The target is 50S ribosomal protein L17 from Saganbacteria.

Target sequence: MRHKRKLKKLGRPTDQRLALLRDGVLALIKYGKIKTTVTRAKEIRKMAEKLLTLGKKGTVASRREAYKKLGDRDSVGKLFEIASRFAERNGGFTRQTKIGVRRGDAVAIASIEFVD

Starting nanobody, numbered sequentially rather than by an antibody scheme: QVQLQESGGGLVQAGGSLRLSCKASGIIFSLSLMTWYRQAPGKERELVALILSDIVGNTVDSVKGRFTISRDNVQNTVYLEMNNLKPEDTAVYYCNAYSSGRGRDYWGQGTQVTVSS

Backbone model:
């Protein structure tokens, strides 16, 4: 079990990766659509889909679990609002589209957005 | 101690351009979600643009194609390049840094942008 710490120092590779992933999900919730690298988009999408499944349940327990992952009450509220749009859908709440490569290092870039 | 200092605001004619800067200290800049917000008189503060640590900029639809966000992780600075400015872009522009590990935002004091017709 990872140590039960809500706030962690950002000095280890695993902690840095989790913080970046969470920030990507928070940005997706705030914007509804974001651009990032294809590799990071896959990870962000996995976490966002799990969180939206929690949001569809709509229980106090599912809200607590979403808060545990997001660490921000306002973002959990917005997540649950977004989840209400998917009442008749089981999974597939996001779409990933490859949109090109980044100049300089040619890393593949994708957008993630919520489906309608 | 976290400090965010915006600069580059001013008065510009419609159709003109400005480049805003926000220099950050006291955070792990390369790992922070950096965001620009703006607040026009009598209105709520609204999201304008954000940039993730992977240096991919995102802008809201109302400024898409006119504004570009970028970051320089060596200089710990985030930029907002604003082109084809319109009077409705008049606002105080705020830099924001978010650290998910701390669960809180940090705000600069803002820089005024005024676009005359």
């Amino acid at each position: 079990m990872r140590h039960k710490r809500k706030l962690k120092k950002l000095g280890r590779p695993t902690d840095q990766r989790l913080a970046l992933l969470r920030d990507g999900v928070l940005a997706l919730i705030k914007y509804g659509k974001i651009k990032t690298t294809v590799t990071r988009a896959k990870e962000i999408r996995k976490m966002a889909e799990k969180l939206l499944t929690l949001g569809k349940k709509g229980t106090v327990a599912s809200r607590r679990e979403a808060y545990k992952k997001l660490g921000d009450r306002d973002s959990v509220g917005k997540l649950f609002e977004i989840a209400s749009r998917f009442a008749e859908r089981n999974g597939g709440f996001t779409r990933q589209t490859k949109i090109g490569v980044r100049r300089g290092d040619a890393v593949a870039i994708a957008s993630i957005e919520f489906v309608d | 101690q976290v400090q965010l200092q915006e600069s580059g605001g001013g008065l510009v004619q419609a159709g003109g351009s400005l480049r805003l800067s926000c220099k950050a200290s006291g955070i792990i800049f390369s790992l922070s979600l950096m965001t620009w917000y703006r607040q026009a008189p009598g209105k709520e503060r609204e999201l304008v643009a954000l940039i993730l640590s992977d240096i991919v900029g995102n802008t809201v639809d109302s400024v898409k194609g006119r504004f570009t966000i970028s970051r320089d992780n060596v200089q710990n600075t985030v930029y907002l390049e604003m082109n084809n400015l319109k009077p409705e872009d008049t606002a105080v522009y705020y830099c924001n840094a978010y650290s998910s590990g701390r669960g809180r935002d940090y705000w600069g004091q803002g820089t005024q942008v005024t676009v005359s017709s």

All structures and binding outcomes here are computed, and none has been measured.

The first step edits the nanobody with I55V+N58G+S100D. In CDR2, I55 only grazes target R102, while N58 lies against target Y31 and I34 and hydrogen bonds to Y31 and the K35 backbone. S100, in CDR3, hydrogen bonds to target D23 and the A19 backbone. The result is a large predicted loss, with no reliable pose. An acid beside D23 and a floppy glycine in CDR2 are both plausible culprits.

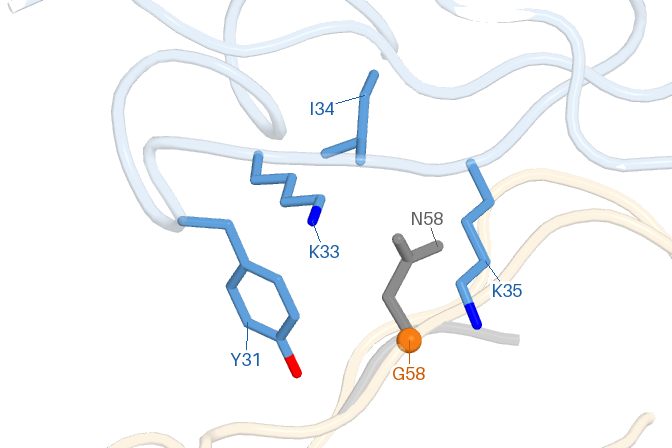
N58G on the baseline pose near target Y31, I34 and K35, with the old side chain gray, the new one orange and target residues blue. Each close-up shows one of several predicted models, with close polar atoms joined by dashes; the text follows the consensus of the predictions, so the two can differ.

Next comes L52Y+G57D+R102F. In CDR2, L52 rests on target G24 and G57 brushes target K35, while the nanobody's R102, in CDR3, has no stable partner. This scores level with the baseline, still the starting design, and is not kept. Y52 adds target I44 and F102 finds target L7, but nanobody L33 leaves target D23, so the changes may cancel.

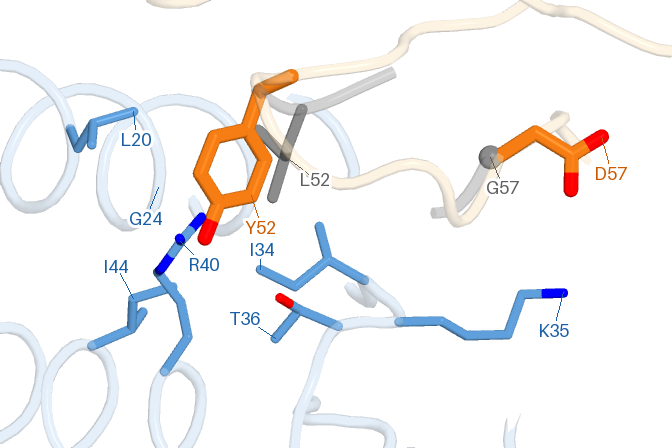
L52Y and G57D with target G24, K35 and I44.

Step 3 is D54L+Y98W. D54, in CDR2, packs and hydrogen bonds at target T36 and T37, and its backbone bonds to target R102. Y98, in CDR3, leans on target L26. The pair is predicted to destabilize the complex severely, and no trustworthy pose emerges. Leucine cannot make aspartate's side-chain hydrogen bonds, and tryptophan may be too bulky.

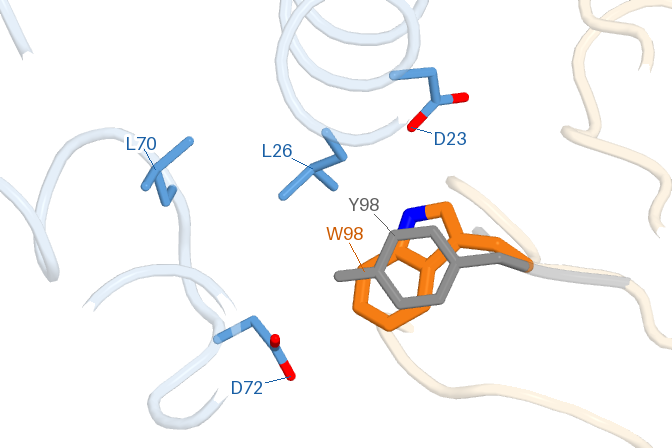
Y98W on the baseline pose, near target D23, L26, L70 and D72.

L50Q+D54T+V56W changes CDR2 alone. L50 covers target A27 and Y31, D54 holds target T36 and T37, and V56 sits against target K35, T36 and I109. The variant scores far below the baseline. With no dependable pose, I can only suggest that a polar group on a hydrophobic patch, a lost acid or an oversized ring disrupts the fit.

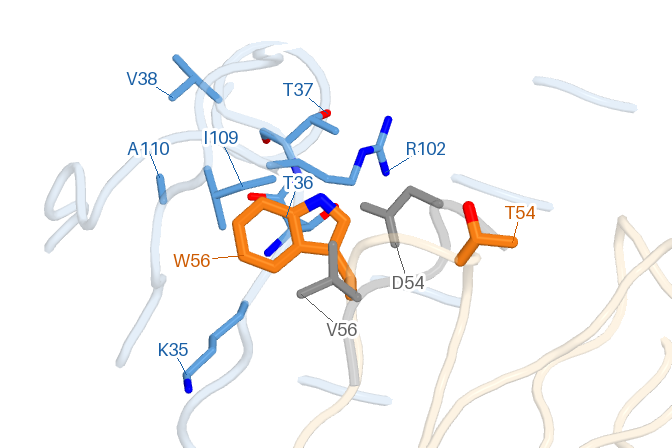
V56W and D54T on the baseline pose, near target K35, T36, T37 and I109.

In D54Y+S100L, the outgoing aspartate hydrogen bonds to target T36 and T37, and the serine to target A19 and D23. A large predicted loss follows, without a credible pose. Both loops trade a small polar group for a bulky one, which probably costs hydrogen bonds and crowds the surface. Either edit could be responsible.

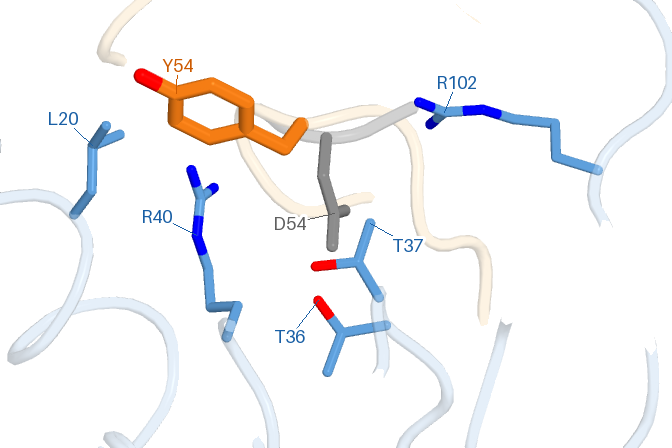
D54Y on the baseline pose, near target T36, T37, R40 and R102.

Step 6 is the single edit N58E, where the asparagine touches target Y31 and I34 and bonds to the K35 backbone. It is predicted to destabilize the complex sharply, leaving no well-defined pose. Target K33 and K35 might seem to invite an acid, but a longer, charged side chain probably fits poorly against Y31 and I34.

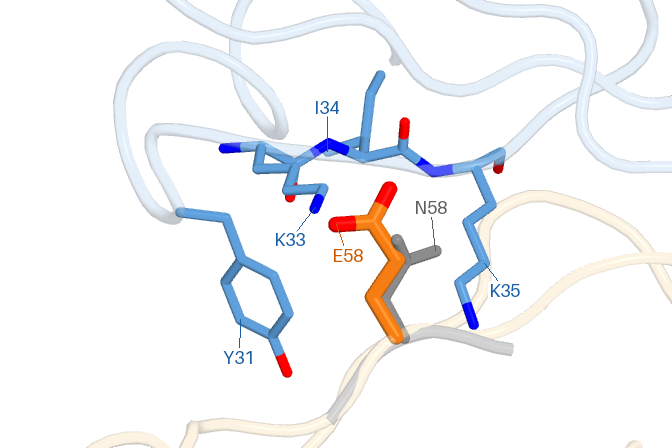
N58E on the baseline pose, near target Y31, K33, I34 and K35.

V56I adds one carbon to the side chain lying on target K35, T36 and I109. The prediction is essentially unchanged, so valine stays. Isoleucine keeps those partners and also reaches target R102, while nanobody L33 loses target D23. There seems to be room for the extra carbon but little reward.

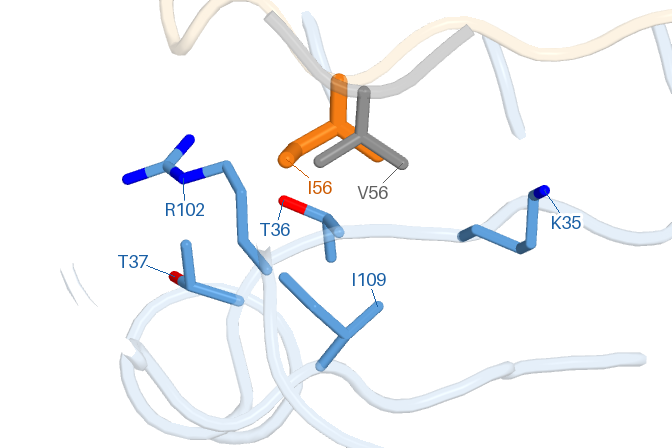
V56I with target K35, T36, R102 and I109.

D105N neutralizes a CDR3 residue that has no lasting contact with the target. This is a predicted gain, and it becomes the baseline. N105 only skims target K30 and D72, so direct contact explains little. My guess is that removing a negative charge near D72 lets the loop settle more comfortably.

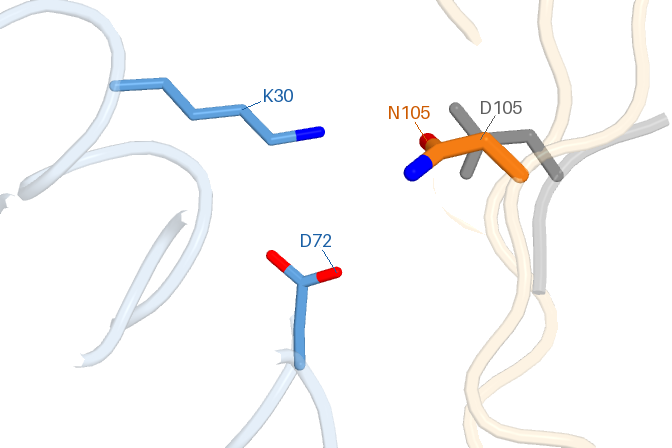
D105N with target K30 and D72.

On that baseline, step 9 tries L31N+V56E+N58A. L31, in CDR1, packs against target Q16 and L20, V56 against target K35, T36 and I109, and N58 against target I34 and K35, with its backbone-directed bond to K35. The variant scores far lower and has no reliable pose. Making two hydrophobic contacts polar could account for that, though the three edits cannot be separated here.

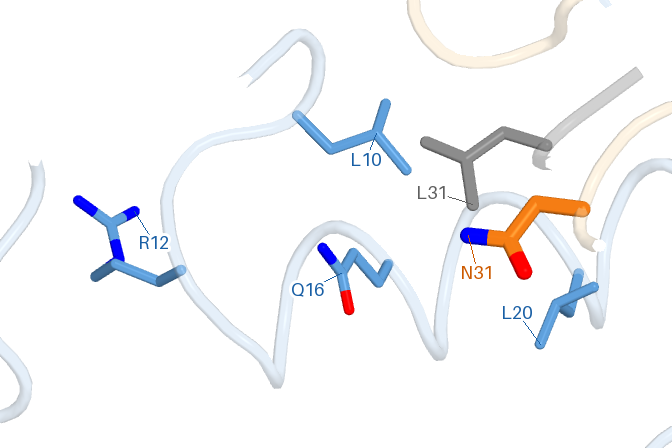
L31N near target L10, R12, Q16 and L20.

Then comes S30R+Y98H+G101L. Neither S30 in CDR1 nor G101 in CDR3 has a regular partner, while Y98 now touches target L26 and D72 and bonds to the backbone of target L70 and G71. The combination is predicted to stabilize the complex, and all three edits carry forward. H98 hydrogen bonds to target D23, L101 packs on target D15, and R30 grazes target Q16. Framework D61 also gains a salt bridge to target K33. Putting two idle positions to work may help, but no edit can be credited individually.

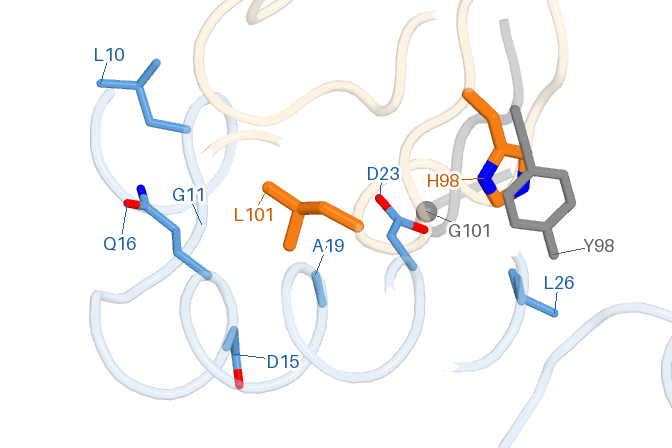
Y98H and G101L with target D15, A19, D23 and L26.

I55V+V56E pairs a residue that currently has no steady contact with the valine on target K35, T36 and I109. It scores below the baseline and is dropped. V55 remains idle, E56 hardly reaches K35, and nanobody S53 and D54 lose hydrogen bonds to target R40 and T37, respectively. Giving up valine's packing probably loosens the loop, and the nearby lysine offers no salt bridge in return.

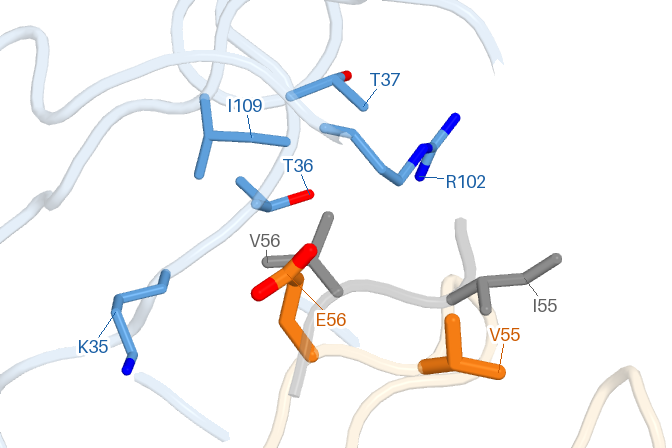
V56E and I55V with target K35, T36, R102 and I109.

D54N+N58D moves a negative charge along CDR2. Beforehand, D54 bonds to target T36, T37 and R102, and N58 lies on target I34 and K35. The predicted loss is large. D58 does form a salt bridge with K35, but N54 keeps only a glancing contact with target R102, and nanobody S53 lets go of target R40. The new charge pair apparently cannot make up for the lost network.

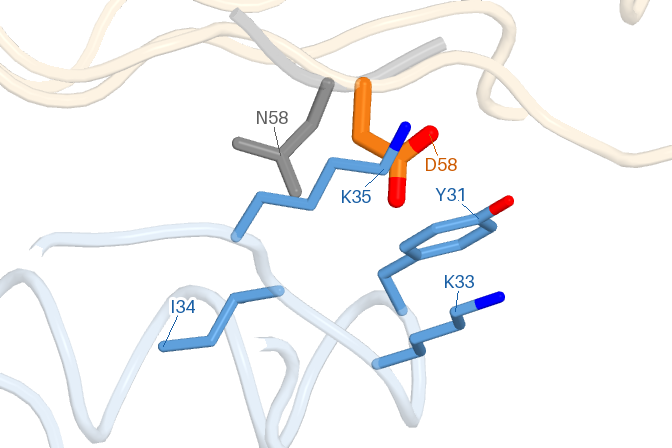
N58D with target Y31, K33, I34 and K35.

Step 13, L52A+N58A, trims the leucine on target G24 and the asparagine that packs on target I34 and bonds to the K35 backbone. It scores above the baseline and replaces it. The pose shifts: A52 just brushes target D23, A58 and framework L47 pack on target Y31, and nanobody L33 gains target L26 and K30. Nanobody D54 gives up its side-chain bond to target T36, and S53 its bond to target R40. Smaller side chains may let the nanobody seat better against the helix. N58A also appeared in step 9, so its effect seems to depend on its company.

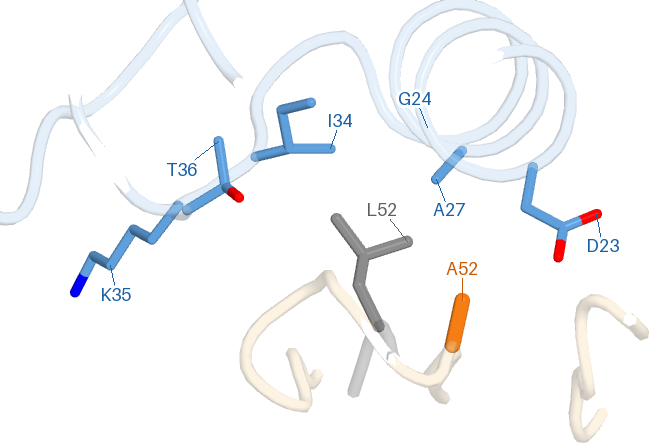
L52A with target D23, G24, A27 and I34.

R30S+I55F+H98Y restores two starting residues and enlarges a third. In the shifted pose, R30 hydrogen bonds to target Q16, I55 packs on target G24 and I34, and H98 lies on target L26 and D72. The outcome is a large predicted loss. Y98 regains its bonds to the target backbone, but S30 loses Q16, F55 moves to target A27 and T36, and the nanobody's D61 salt bridge disappears. The larger rings may push the interface out of register.

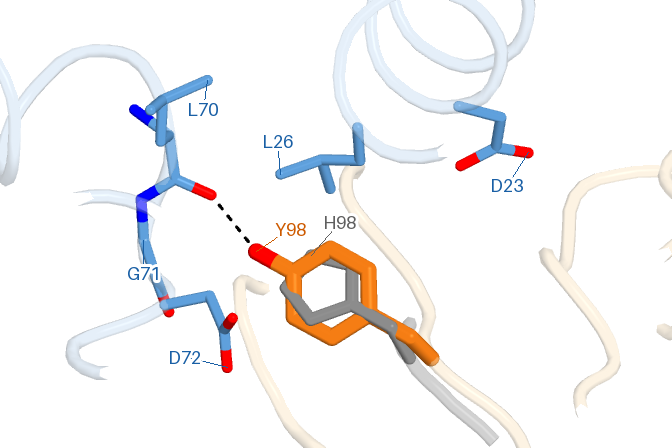
H98Y with target L26, L70, G71 and D72.

L31N is now tested alone, replacing the leucine on target Q16 and L20. It scores far below the baseline. Asparagine makes only faint contact there, and the nanobody also loses I28 on target L10, the R30 bond to target Q16 and the framework Y37 bond to target K30. Leucine's hydrophobic packing likely anchors CDR1, which could explain step 9 as well.

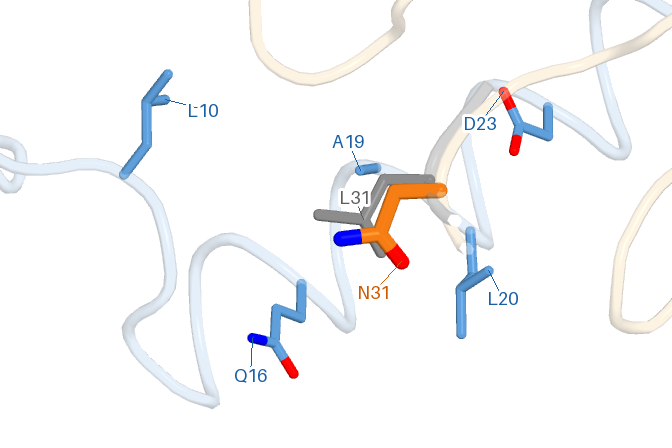
L31N with target Q16, L20 and D23.

In T35R+S53D+D54N, T35 of CDR1 starts out barely reaching target K30, and S53 barely reaching target L20. D54 now packs on target L20 and R40, forms a salt bridge with R40, and bonds through its backbone to target T36. The set is predicted to destabilize the complex greatly. N54 keeps the packing but lacks the salt bridge, R35 and D53 make only marginal contacts, and nanobody L33 loses target A27 and K30. The missing charge at 54 is a likely contributor.

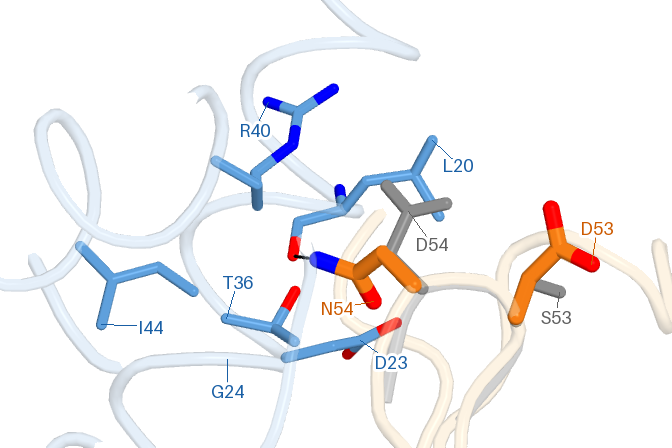
D54N and S53D with target L20, D23, T36 and R40.

Step 17 is L33M+I55L+G103S. L33, in CDR1, spans target D23, L26, A27 and K30, I55 lies on target G24 and I34, and G103, in CDR3, skims target G71. Mild as the edits look, they bring a large predicted loss. L55 adds target T36 and S103 packs on G71, but M33 misses L26, nanobody H98 loses target L26 and D72, and the D61 salt bridge breaks. Exact shape may matter here, though the contacts do not single out an edit.

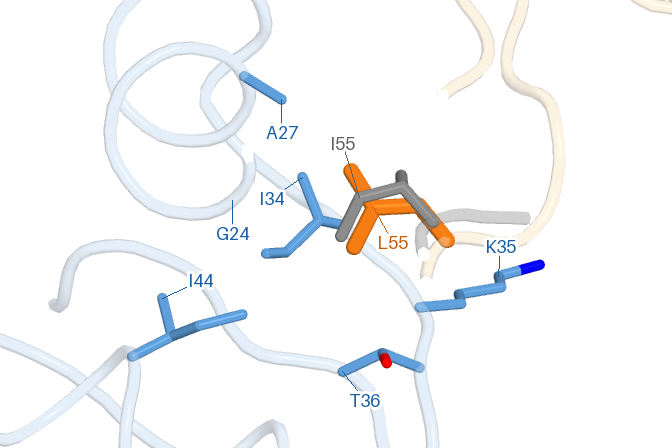
I55L with target G24, I34 and T36.

I28T puts a smaller, polar residue where CDR1 packs on target L10. It scores about the same as the baseline and is not adopted. T28 only grazes target K9, and nanobody Y37 loses its bond to target K30, so both lost contacts appear dispensable.

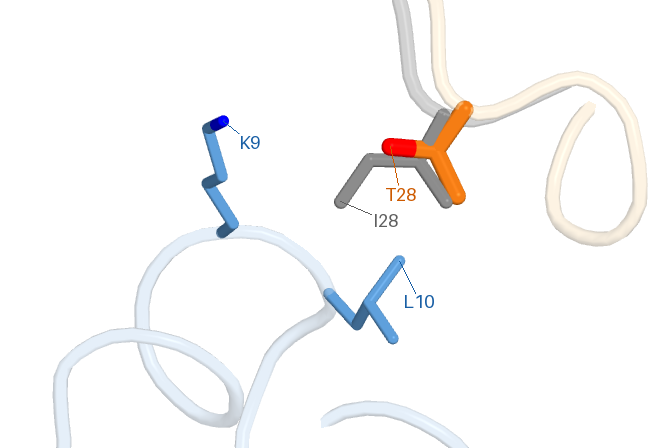
I28T with target K9 and L10.

The best design overall is the one from step 13. It carries S30R+L52A+N58A+Y98H+G101L+D105N, a large predicted gain over the start, and its interface is modelled with confidence.

Final nanobody: QVQLQESGGGLVQAGGSLRLSCKASGIIFRLSLMTWYRQAPGKERELVALIASDIVGATVDSVKGRFTISRDNVQNTVYLEMNNLKPEDTAVYYCNAHSSLRGRNYWGQGTQVTVSS

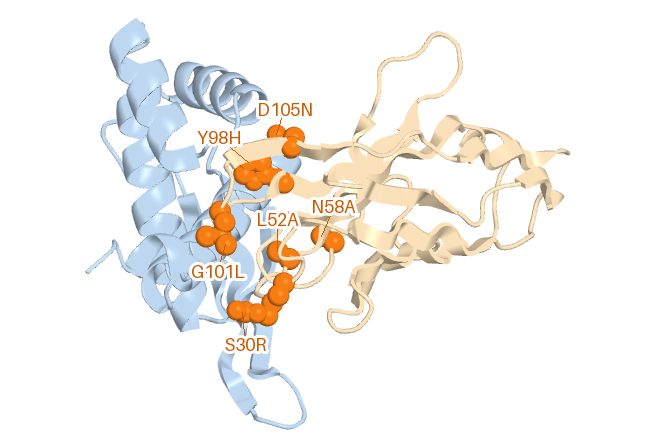
The final complex, with the target pale blue, the nanobody pale orange and the side chains changed from the start as orange spheres.

The predictions favor hydrophobic coverage of the target's helical face from Q16 to Y31. Nanobody L31 on target Q16 and L20 has the most direct support. Nanobody L33, L50 and I55 cover the stretch from target D23 to A27, and L47, A58 and V60 surround target Y31. Valine or isoleucine suits position 56 beside target K35, and alanines at 52 and 58 are favored as a pair.

Around that core, the predictions favor well-placed polar groups: nanobody D54 with target R40, D61 with target K33, R30 with target Q16, S100 with target D23, and neutral N105 with target D72. CDR3 adds packing through H98 on target L26 and L101 on target D15 and A19. Every variant replacing D54 or S100 is a large predicted loss, although neither was edited alone.

The clearest things to avoid are asparagine at 31 and glutamate at 58. Acids at 56 or 58 bring predicted losses in every variant containing them, despite the nearby target lysines, and big aromatics at 54, 55 or 56 look risky, though they were only tested in combination.